Client: How does an antibody grip a site where arginines and acidic groups lie among hydrophobic side chains, spread over strands and loops? The target is a YdhG-like domain-containing protein from Sphingomonas, or possibly one domain of it.

Target sequence: MCGGTLSGDIAARLADARRLVRAAWPGAVERSLKRSEGQTFLYAASATGAAVLRLVVDPPNLILHFAEGVRLSDPLCLLQGEGRRGRYICLGSPRIRDDGDVSALIHAAVAGMEPGG

Starting antibody Fv, heavy and light chains: VH: QVQLVQSGAEVKKPGSSVKVSCKASGGIIFSIAISWVRQAPGQGLEWMGWIFHLLEKSNYAQKFQGRVIITADESSNTAYMELNSLKSEDTAVYYCAKLLYFFREDGSGVQFGGMYIWGQGTMVTVSS VL: DIVLTQTPLSLPVSLGDQASISCRSSQSLLDSDGNTYLHWYLQKPGQSPKLLIYKASNRASGVPDRFSGSGSGTDFTLKISRVEAEDLGVYFCSQTLNISSFTFGAGTKLELK

Folding the sequences together gives this model.
């Protein structure tokens, strides 16, 4: 189960996650895709750039998805998934010790962009 | 509220193919696990397969392996089910449905808690 | 494939009756995660199925508390404490324990006497 969900809990957790991404990647351009029930926040180097990572809200799940996650340094083996490119973590998972674990993955994703910027 | 809106009814000849669309509104196809289920007239429910775009993963029922192709297109926010080499016994209502999903705490994958939002169904009639 | 056997296939009732529908699985639906992956649906005439109960005993959002699911391993029961007209239709059990092969029971028609 992705986190101990109480009613209303995911909104506060989403706000915290958005702040964490901004802190770990100050230069990120955030784009929001909001629907009546679910939301996705896309993070890229530019307003028209491909998403490097996404915060996905599909209650009860809050997911951080890395578009090129297969290429990320992940020494704590936190990334999940078996896709050709993408990897994800479930925010609130007991496998995540603290915000530092999440920040480290975001930093790795940003560093992976270095050839173009 | 997430809604799944399917393409309209189709009449097909044996040996041809059909492609049914399932457009999501109120939700984002990237993070929606979509299952396809059919129901022949007067009969029960038969699972065909699922796709989960975020996981880059899909599964097909053994009965339909080789005949069914399930895809999702993020730009149109739409999932598709294509059934090839149609036979008269493929006459049915075809449903798409959003799966409730749970990630395992040990990181070993996903489990599904059933199909909680259903499209309106698409009647496909296969006749000569 | 995991075979689900529902009984009865037809259940005539009067409004206000308690109703009980059984689903038996050919193998245990208990996963190593401690959850049981058995679900219940209602399909009213001319409508798409609607999820009532997931993971054996959890009511889906908006489902009245007169519906309850119970059971473990291979034997499961859906109960309706007081049948209302809107509850009439065909009830299906389903399993998702095997994510490569979902299956459904044959259905139980709940109908007026």
């Amino acid at each position: 189960m992705c986190g101990g969900t109480l009613s209303g809990d995911i909104a506060a957790r989403l706000a915290d996650a958005r702040r964490l991404v901004r802190a770990a990647w100050p230069g990120a351009v955030e784009r929001s895709l909001k629907r009546s029930e679910g939301q996705t926040f896309l993070y890229a180097a530019s307003a028209t750039g491909a998403a490097v990572l996404r915060l996905v809200v599909d209650p009860p799940n809050l997911i951080l998805h890395f578009a090129e996650g297969v290429r990320l340094s992940d020494p704590l083996c936190l990334l999940q998934g078996e896709g050709r490119r993408g990897r994800y973590i479930c925010l609130g998972s007991p496998r995540i010790r603290d915000d530092g674990d999440v920040s480290a993955l975001i930093h790795a994703a940003v560093a992976g962009m270095e050839p173009g910027g | 509220q997430v809604q799944l809106v399917q393409s309209g009814a189709e009449v097909k000849k044996p040996g041809s193919s059909v492609k049914v669309s399932c457009k999501a509104s109120g939700g984002i196809i990237f993070s929606i696990a979509i299952s396809w289920v059919r129901q022949a007239p007067g009969q029960g429910l038969e699972w065909m397969g699922w796709i989960f775009h975020l996981l880059e993963k899909s599964n097909y029922a053994q009965k339909f392996q080789g005949r069914v192709i399930i895809t999702a297109d993020e730009s149109s926010n739409t999932a598709y089910m294509e059934l090839n080499s149609l036979k008269s016994e493929d006459t049915a209502v075809y449903y798409c449905a959003k799966l409730l999903y749970f990630f395992r705490e040990d990181g070993s994958g996903v489990q599904f808690g059933g199909m909680y939002i259903w499209g309106q169904g698409t009647m496909v009639t296969v006749s000569s | 494939d995991i075979v689900l056997t529902q009984t009865p296939l037809s259940l005539p009732v009067s409004l206000g009756d308690q109703a009980s529908i059984s689903c038996r699985s050919s193998q245990s639906l208990l996963d190593s995660d401690g959850n049981t992956y058995l679900h219940w649906y209602l399909q009213k005439p001319g409508q798409s199925p609607k999820l009532l109960i997931y993971k054996a005993s959890n009511r889906a959002s908006g489902v009245p508390d007169r519906f309850s699911g119970s059971g473990s391993g291979t034997d499961f029961t859906l109960k309706i404490s007081r049948v209302e007209a809107e509850d009439l239709g065909v009830y299906f059990c389903s399993q998702t324990l095997n994510i490569s092969s979902f299956t459904f029971g044959a259905g139980t028609k709940l109908e007026l006497k």

Consultant: It has to cover the nonpolar surface while giving buried polar groups partners to replace the water they lose. All structures and binding effects here are computed, so they may be mistaken. Numbering runs sequentially along each chain, not by an antibody scheme. Each candidate is made from the working design, the best so far, and compared with it.

Client: What does heavy E56H do?

Consultant: Computed binding goes down. Heavy Glu56, in CDR-H2, hydrogen-bonds to the backbone of target Arg84, Arg85 and Gly86. Histidine keeps only the contact with target Gly83. A carboxylate can accept several backbone hydrogen bonds at once, which an imidazole probably cannot match. Glutamate stays.

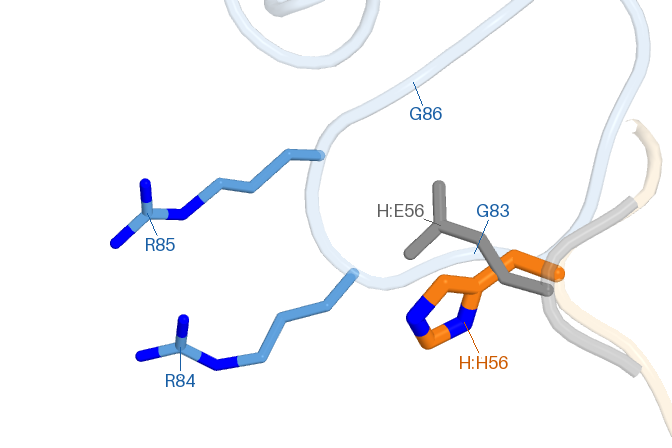
Heavy E56H by target Gly83, Arg84, Arg85 and Gly86, with the old side chain gray, the new one orange and target residues blue. Each close-up shows one of several predicted models, with close polar atoms joined by dashes; the discussion ignores those that don't recur across predictions.

Client: And heavy S31E, in CDR-H1?

Consultant: Predicted affinity is about the same. Serine only grazes target Val56 and Asp58, whereas glutamate forms a salt bridge with target Arg35, hydrogen-bonds to Thr40 and rests against Val56. However, heavy Gly26 loses its backbone bond to target Glu37, and heavy Ile28 loses target Arg35 and Gln39. Gains and losses may cancel, and the mutation is not kept.

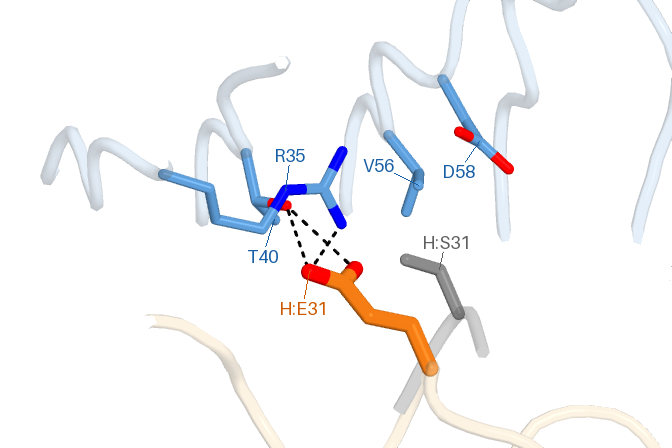
Heavy S31E with target Arg35, Thr40, Val56 and Asp58.

Client: What about heavy L54M?

Consultant: Predicted affinity increases. Leucine at this CDR-H2 position lies against target Val56, Ile63, His65 and Tyr88. Methionine gives up Tyr88 but keeps the others, and its backbone gains a hydrogen bond to His65. The flexible, unbranched side chain may let the loop settle better on these strands. This becomes the working design.

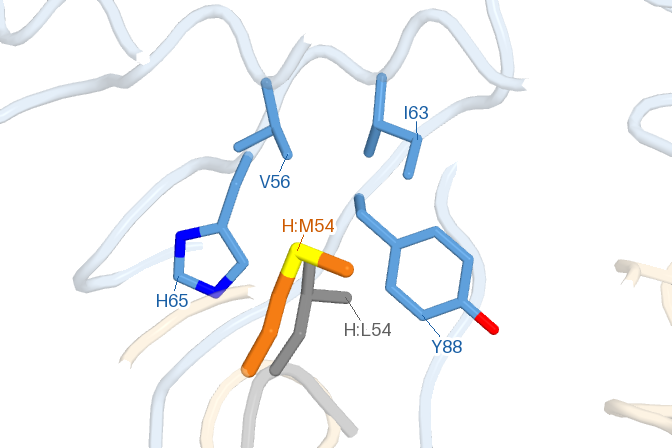
Heavy L54M among target Val56, Ile63, His65 and Tyr88.

Client: How does heavy Y101L/E105L, in CDR-H3, fare?

Consultant: It scores below the working design. Heavy Tyr101 hydrogen-bonds to target Asp58 and, through its backbone, to Asn61; leucine merely brushes both. Heavy Leu105 makes closer contact with target Met1 and Cys2 than glutamate did, while heavy Met54 loses target Val56. The lost hydrogen bonds are a plausible cost, but the mutations are not separated. Neither is kept.

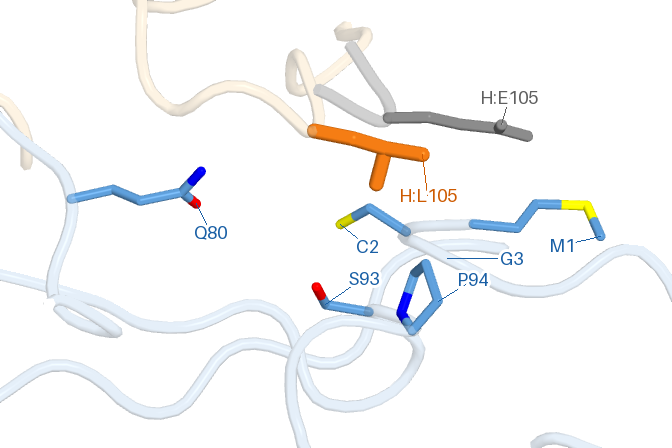
Heavy E105L near target Met1, Cys2, Ser93 and Pro94.

Client: What happens with heavy I28F?

Consultant: Computed binding is essentially unchanged. In the working design, heavy Ile28 of CDR-H1 contacts just target Leu33. The larger ring also reaches Lys34, Arg35, Gly38 and Gln39, and the heavy Gly27 backbone bonds to target Arg35. Yet heavy Met54 loses its bond to target His65, perhaps offsetting this. Isoleucine stays.

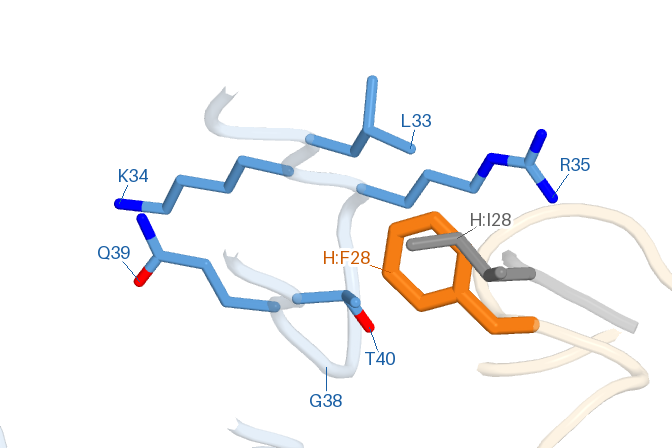
Heavy I28F beside target Leu33, Lys34, Arg35, Gly38 and Gln39.

Client: And heavy F30L/E105Q?

Consultant: Predicted affinity is far lower. Heavy Phe30, in CDR-H1, lies against target Arg54, Val56 and His65, while heavy Glu105 only skims target Met1 and Arg95. The candidate cannot be placed reliably on the target, so there are no new contacts to read. Losing the ring is a suspect, though this pair cannot establish that. It is set aside.

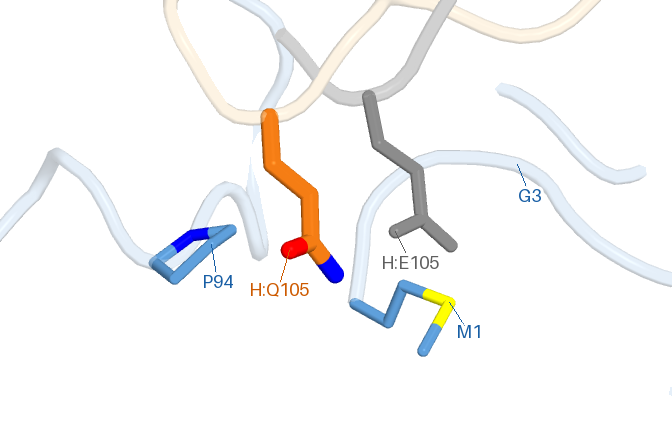
Heavy E105Q near target Met1, Gly3 and Pro94.

Client: What of heavy K98H/E105Y?

Consultant: Computed binding goes down sharply. Heavy Lys98, at the base of CDR-H3, forms a salt bridge with target Glu37 in the working design. Histidine, shorter and mostly uncharged, loses that and hardly reaches target Asp58. Heavy Tyr105 meets target Pro94, and the bond from heavy Met54 to target His65 disappears. The missing charge may matter, but either mutation could contribute. Both are dropped.

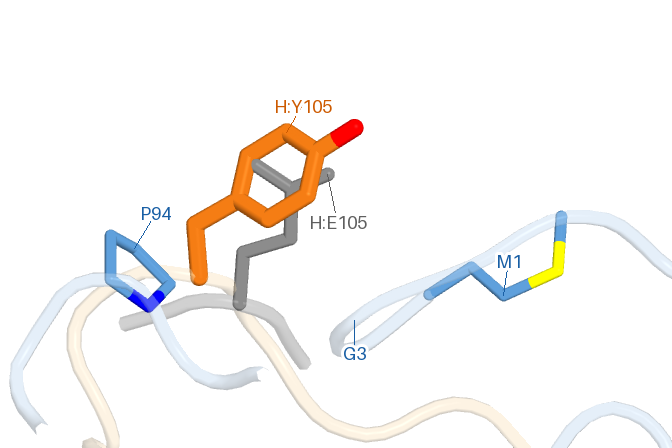
Heavy E105Y near target Met1, Gly3 and Pro94.

Client: What does heavy F30L do alone?

Consultant: It scores far below the working design. Leucine retains target Arg54 but loses Val56 and His65. Heavy Met54 also loses its contact with target Val56 and its bond to His65. So this mutation is enough for a large predicted loss. The broad ring seems both to cover this patch and to support the neighboring loop, and it stays.

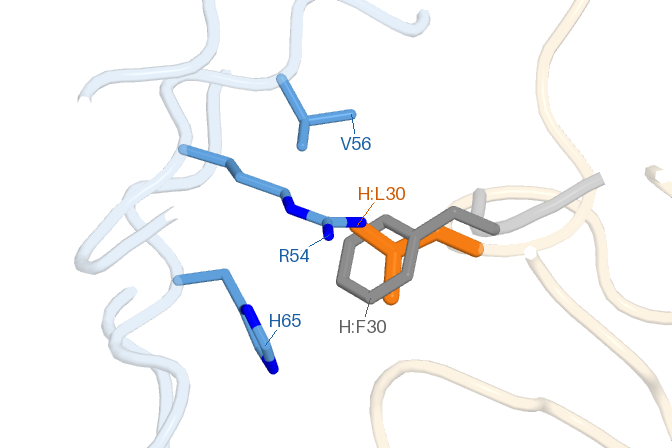
Heavy F30L against target Arg54, Val56 and His65.

Client: How about heavy M54T/Y101G?

Consultant: Predicted affinity decreases greatly. Threonine is short compared with the methionine that spans target Val56, Ile63 and His65, and glycine removes the side chain that meets target Asp58 and Asn61. No dependable binding geometry emerges, so neither mutation can be singled out. The working design stands.

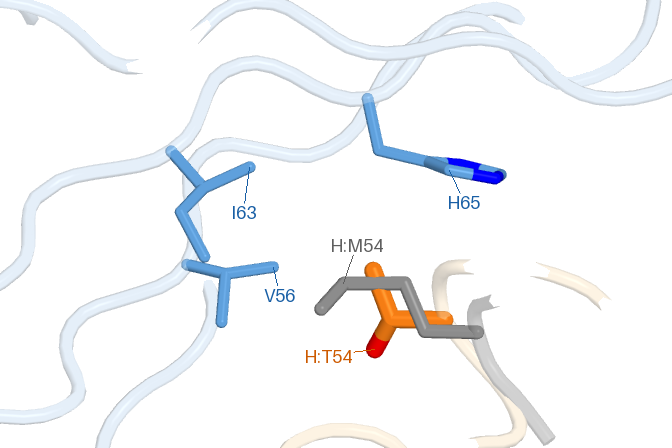
Heavy M54T by target Val56, Ile63 and His65.

Client: And heavy F30D/E56T?

Consultant: Predicted affinity is much lower, and the model of the complex is too uncertain to give contacts. Aspartate replaces the ring lying on target Arg54, Val56 and His65, and threonine replaces the carboxylate bonded to the target backbone from Arg84 to Gly86. Both losses could contribute. Neither mutation is carried forward.

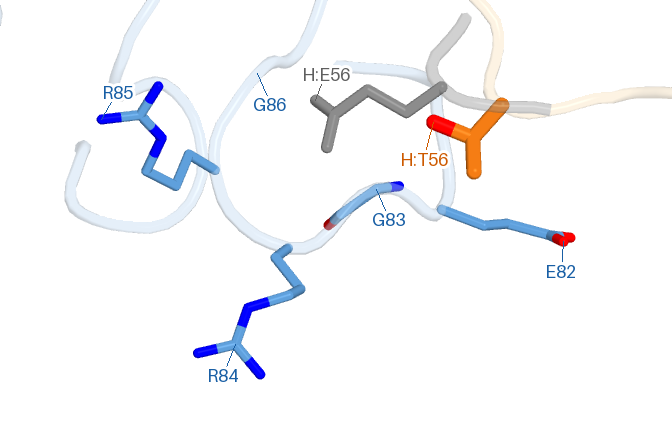
Heavy E56T by target Gly83, Arg84, Arg85 and Gly86.

Client: What about heavy I28F/E105D?

Consultant: Computed binding goes up. Heavy Phe28 again extends from target Leu33 to Lys34, Arg35, Gly38 and Gln39. Heavy Asp105 sits loosely by target Ser93, Pro94 and Arg95, where glutamate skimmed Met1 and Arg95. Since I28F alone was neutral, the gain appears to need the shorter acid, alone or with the ring, though its faint contacts do not explain why. Both join the working design.

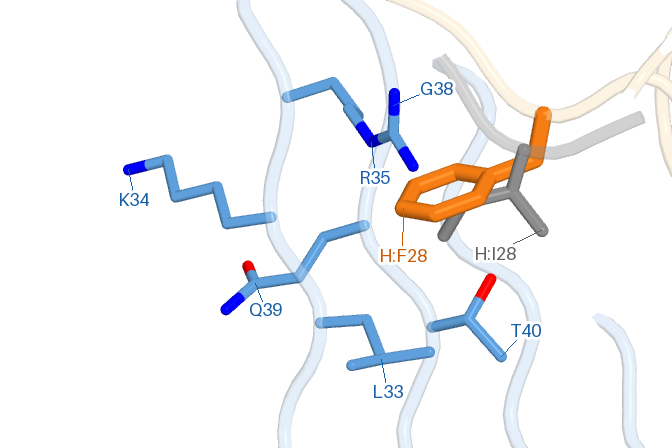
Heavy I28F with target Leu33, Lys34, Arg35, Gly38 and Gln39.

Client: How does heavy F28Y/M54N compare?

Consultant: It scores far below the working design. One mutation adds a hydroxyl to the ring by target Leu33; the other puts a short polar amide where methionine covers target Val56, Ile63 and His65. An amide would seem ill suited to that largely nonpolar patch, but without a trustworthy model this is only inference. Both are discarded.

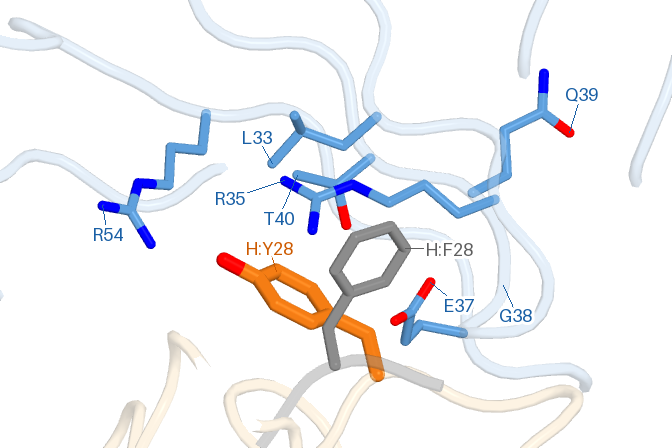
Heavy F28Y near target Leu33, Arg35, Gly38 and Gln39.

Client: And heavy F30Q?

Consultant: Predicted affinity decreases steeply. Glutamine holds no lasting contact with the target, where phenylalanine met Arg54, Val56 and His65. Heavy Phe102 gains target Met1, evidently without compensating. Together with leucine, this suggests that the site wants a flat aromatic face, which can lie against arginine and histidine as well as valine. Phenylalanine remains.

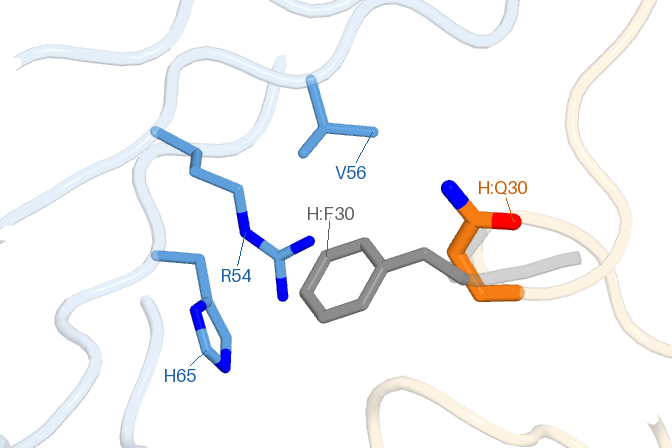
Heavy F30Q with target Arg54, Val56 and His65.

Client: What does heavy D106E, in CDR-H3, do?

Consultant: Computed binding goes down. Aspartate has a marginal contact with target Arg95, and glutamate has no persistent contact, despite the same charge. So small a difference does not really explain the result; the extra methylene may alter the loop's preferred shape. Aspartate stays.

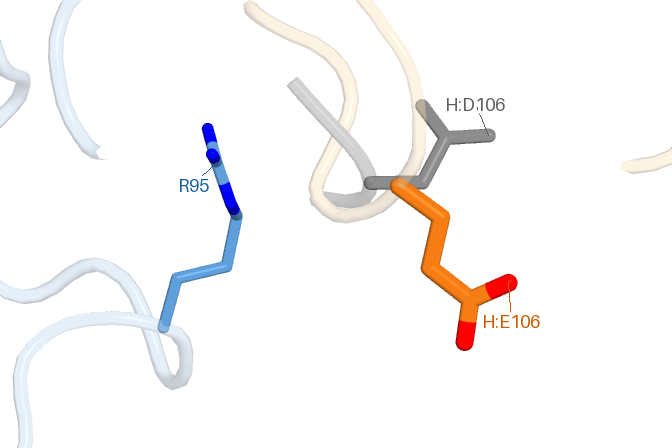
Heavy D106E near target Arg95.

Client: What about heavy S31D/I32Y, in CDR-H1?

Consultant: Predicted affinity is higher. Where serine only grazed the target, heavy Asp31 forms salt bridges with target Arg35 and Arg54, hydrogen-bonds to Thr40 and contacts Val56. Heavy Tyr32 lightly touches target Arg35, whereas isoleucine had no stable contact.

The antibody also shifts. Heavy Val2 gains target Arg35, heavy Phe28 trades target Lys34 and Arg35 for Thr40 and Leu42, and heavy Gly26 loses its bond to target Glu37. Pairing with both arginines, where glutamate reached only Arg35, is a plausible explanation, but the tyrosine and the shift may share the credit. Both mutations enter the working design.

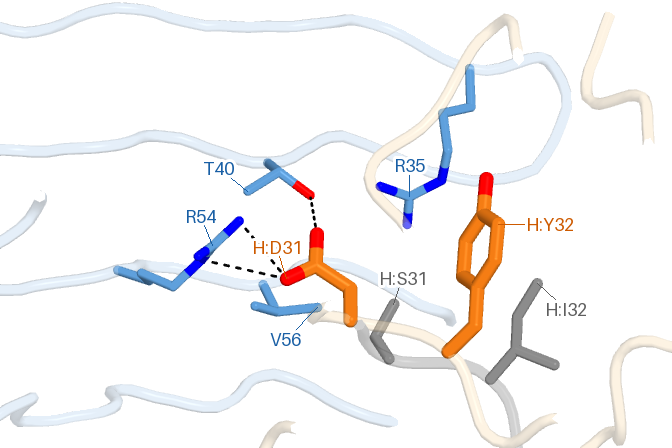
Heavy S31D/I32Y with target Arg35, Thr40, Arg54 and Val56.

Client: And heavy F28Y by itself?

Consultant: Predicted affinity holds about level. Either ring lies against target Leu33, Thr40 and Leu42, and the hydroxyl adds no hydrogen bond. That points toward M54N as the cause of the earlier paired loss, although the antibody has since shifted. Phenylalanine is retained.

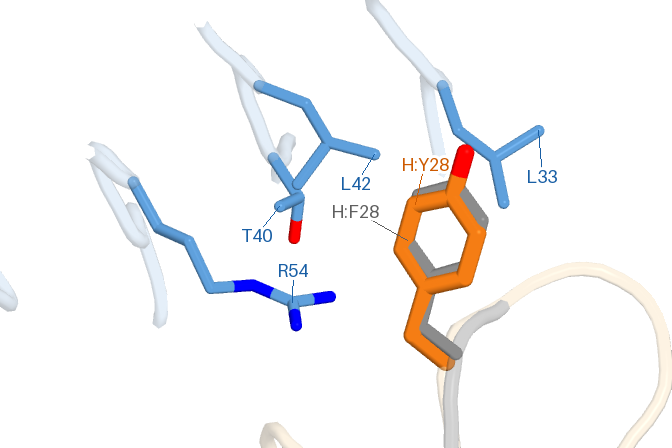
Heavy F28Y against target Leu33, Thr40 and Leu42.

Client: How does heavy K98T/R104Y fare?

Consultant: Computed binding goes down a long way. Heavy Lys98 now forms salt bridges with target Glu37 and Asp58, while heavy Arg104, also in CDR-H3, just brushes target Met1. Neither replacement keeps a lasting contact, and heavy Val2 loses target Arg35. Losing the salt bridges is the likelier cause, in line with the candidate carrying K98H, but lysine is never changed alone. Neither mutation is kept.

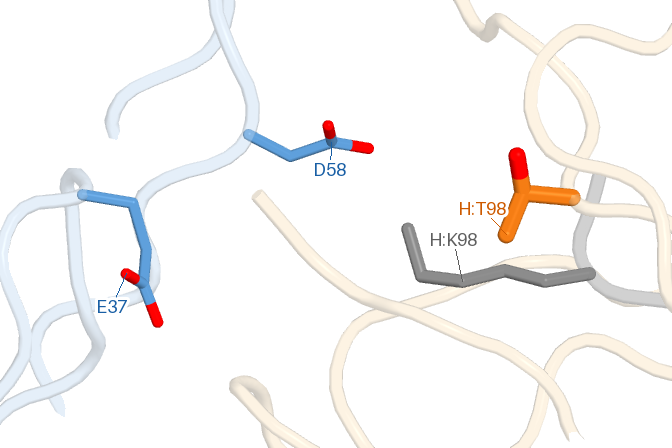
Heavy K98T by target Glu37 and Asp58.

Client: Which design comes out best overall?

Consultant: The one carrying heavy I28F/S31D/I32Y/L54M/E105D, with the light chain unchanged. Its predicted affinity is far higher than the starting design's, and its interface is modelled with confidence.

Final sequences: VH: QVQLVQSGAEVKKPGSSVKVSCKASGGFIFDYAISWVRQAPGQGLEWMGWIFHMLEKSNYAQKFQGRVIITADESSNTAYMELNSLKSEDTAVYYCAKLLYFFRDDGSGVQFGGMYIWGQGTMVTVSS VL: DIVLTQTPLSLPVSLGDQASISCRSSQSLLDSDGNTYLHWYLQKPGQSPKLLIYKASNRASGVPDRFSGSGSGTDFTLKISRVEAEDLGVYFCSQTLNISSFTFGAGTKLELK

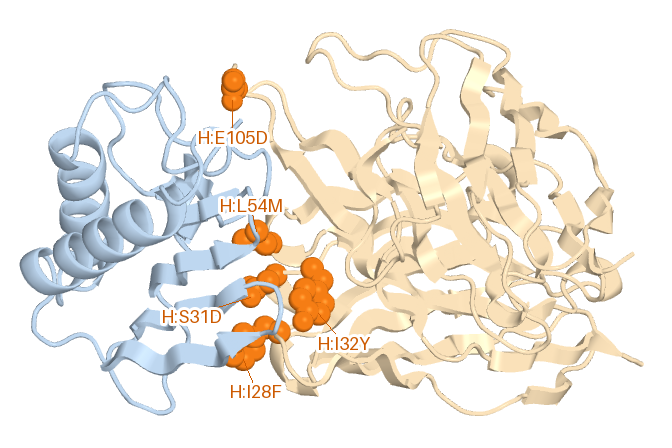
The whole final complex, with the target pale blue, the binder pale orange and side chains that differ from the start as orange spheres.

Client: So what does this target want from a binder?

Consultant: The predictions favor a heavy-chain interface with nonpolar side chains on the strands and matched charges around them. The clearest preference is for phenylalanine at heavy 30, against target Arg54 and His65. Methionine is favored at heavy 54, by target Ile63 and His65, and glutamate at heavy 56, bonding to the target's loop backbone. Heavy 28 accepts phenylalanine or tyrosine over target Leu33, Thr40 and Leu42.

Paired mutations support, less directly, aspartate at heavy 31 between target Arg35 and Arg54, alongside heavy Tyr32. The same goes for heavy Lys98 facing target Glu37 and Asp58, and heavy Tyr101 bonding to target Asp58 and Asn61. The short acid is preferred at heavy 105 and 106. Heavy Phe102 and Phe103 add nonpolar contact, and heavy Glu74 pairs with target Arg54, though none of these is varied.

The predictions argue against leucine or polar residues at heavy 30, histidine at heavy 56 and glutamate at heavy 106, and probably against short polar residues at heavy 54 or removing heavy Lys98 or Tyr101. They favor new contacts only when the whole interface benefits, since a gain in one place can cost a bond elsewhere.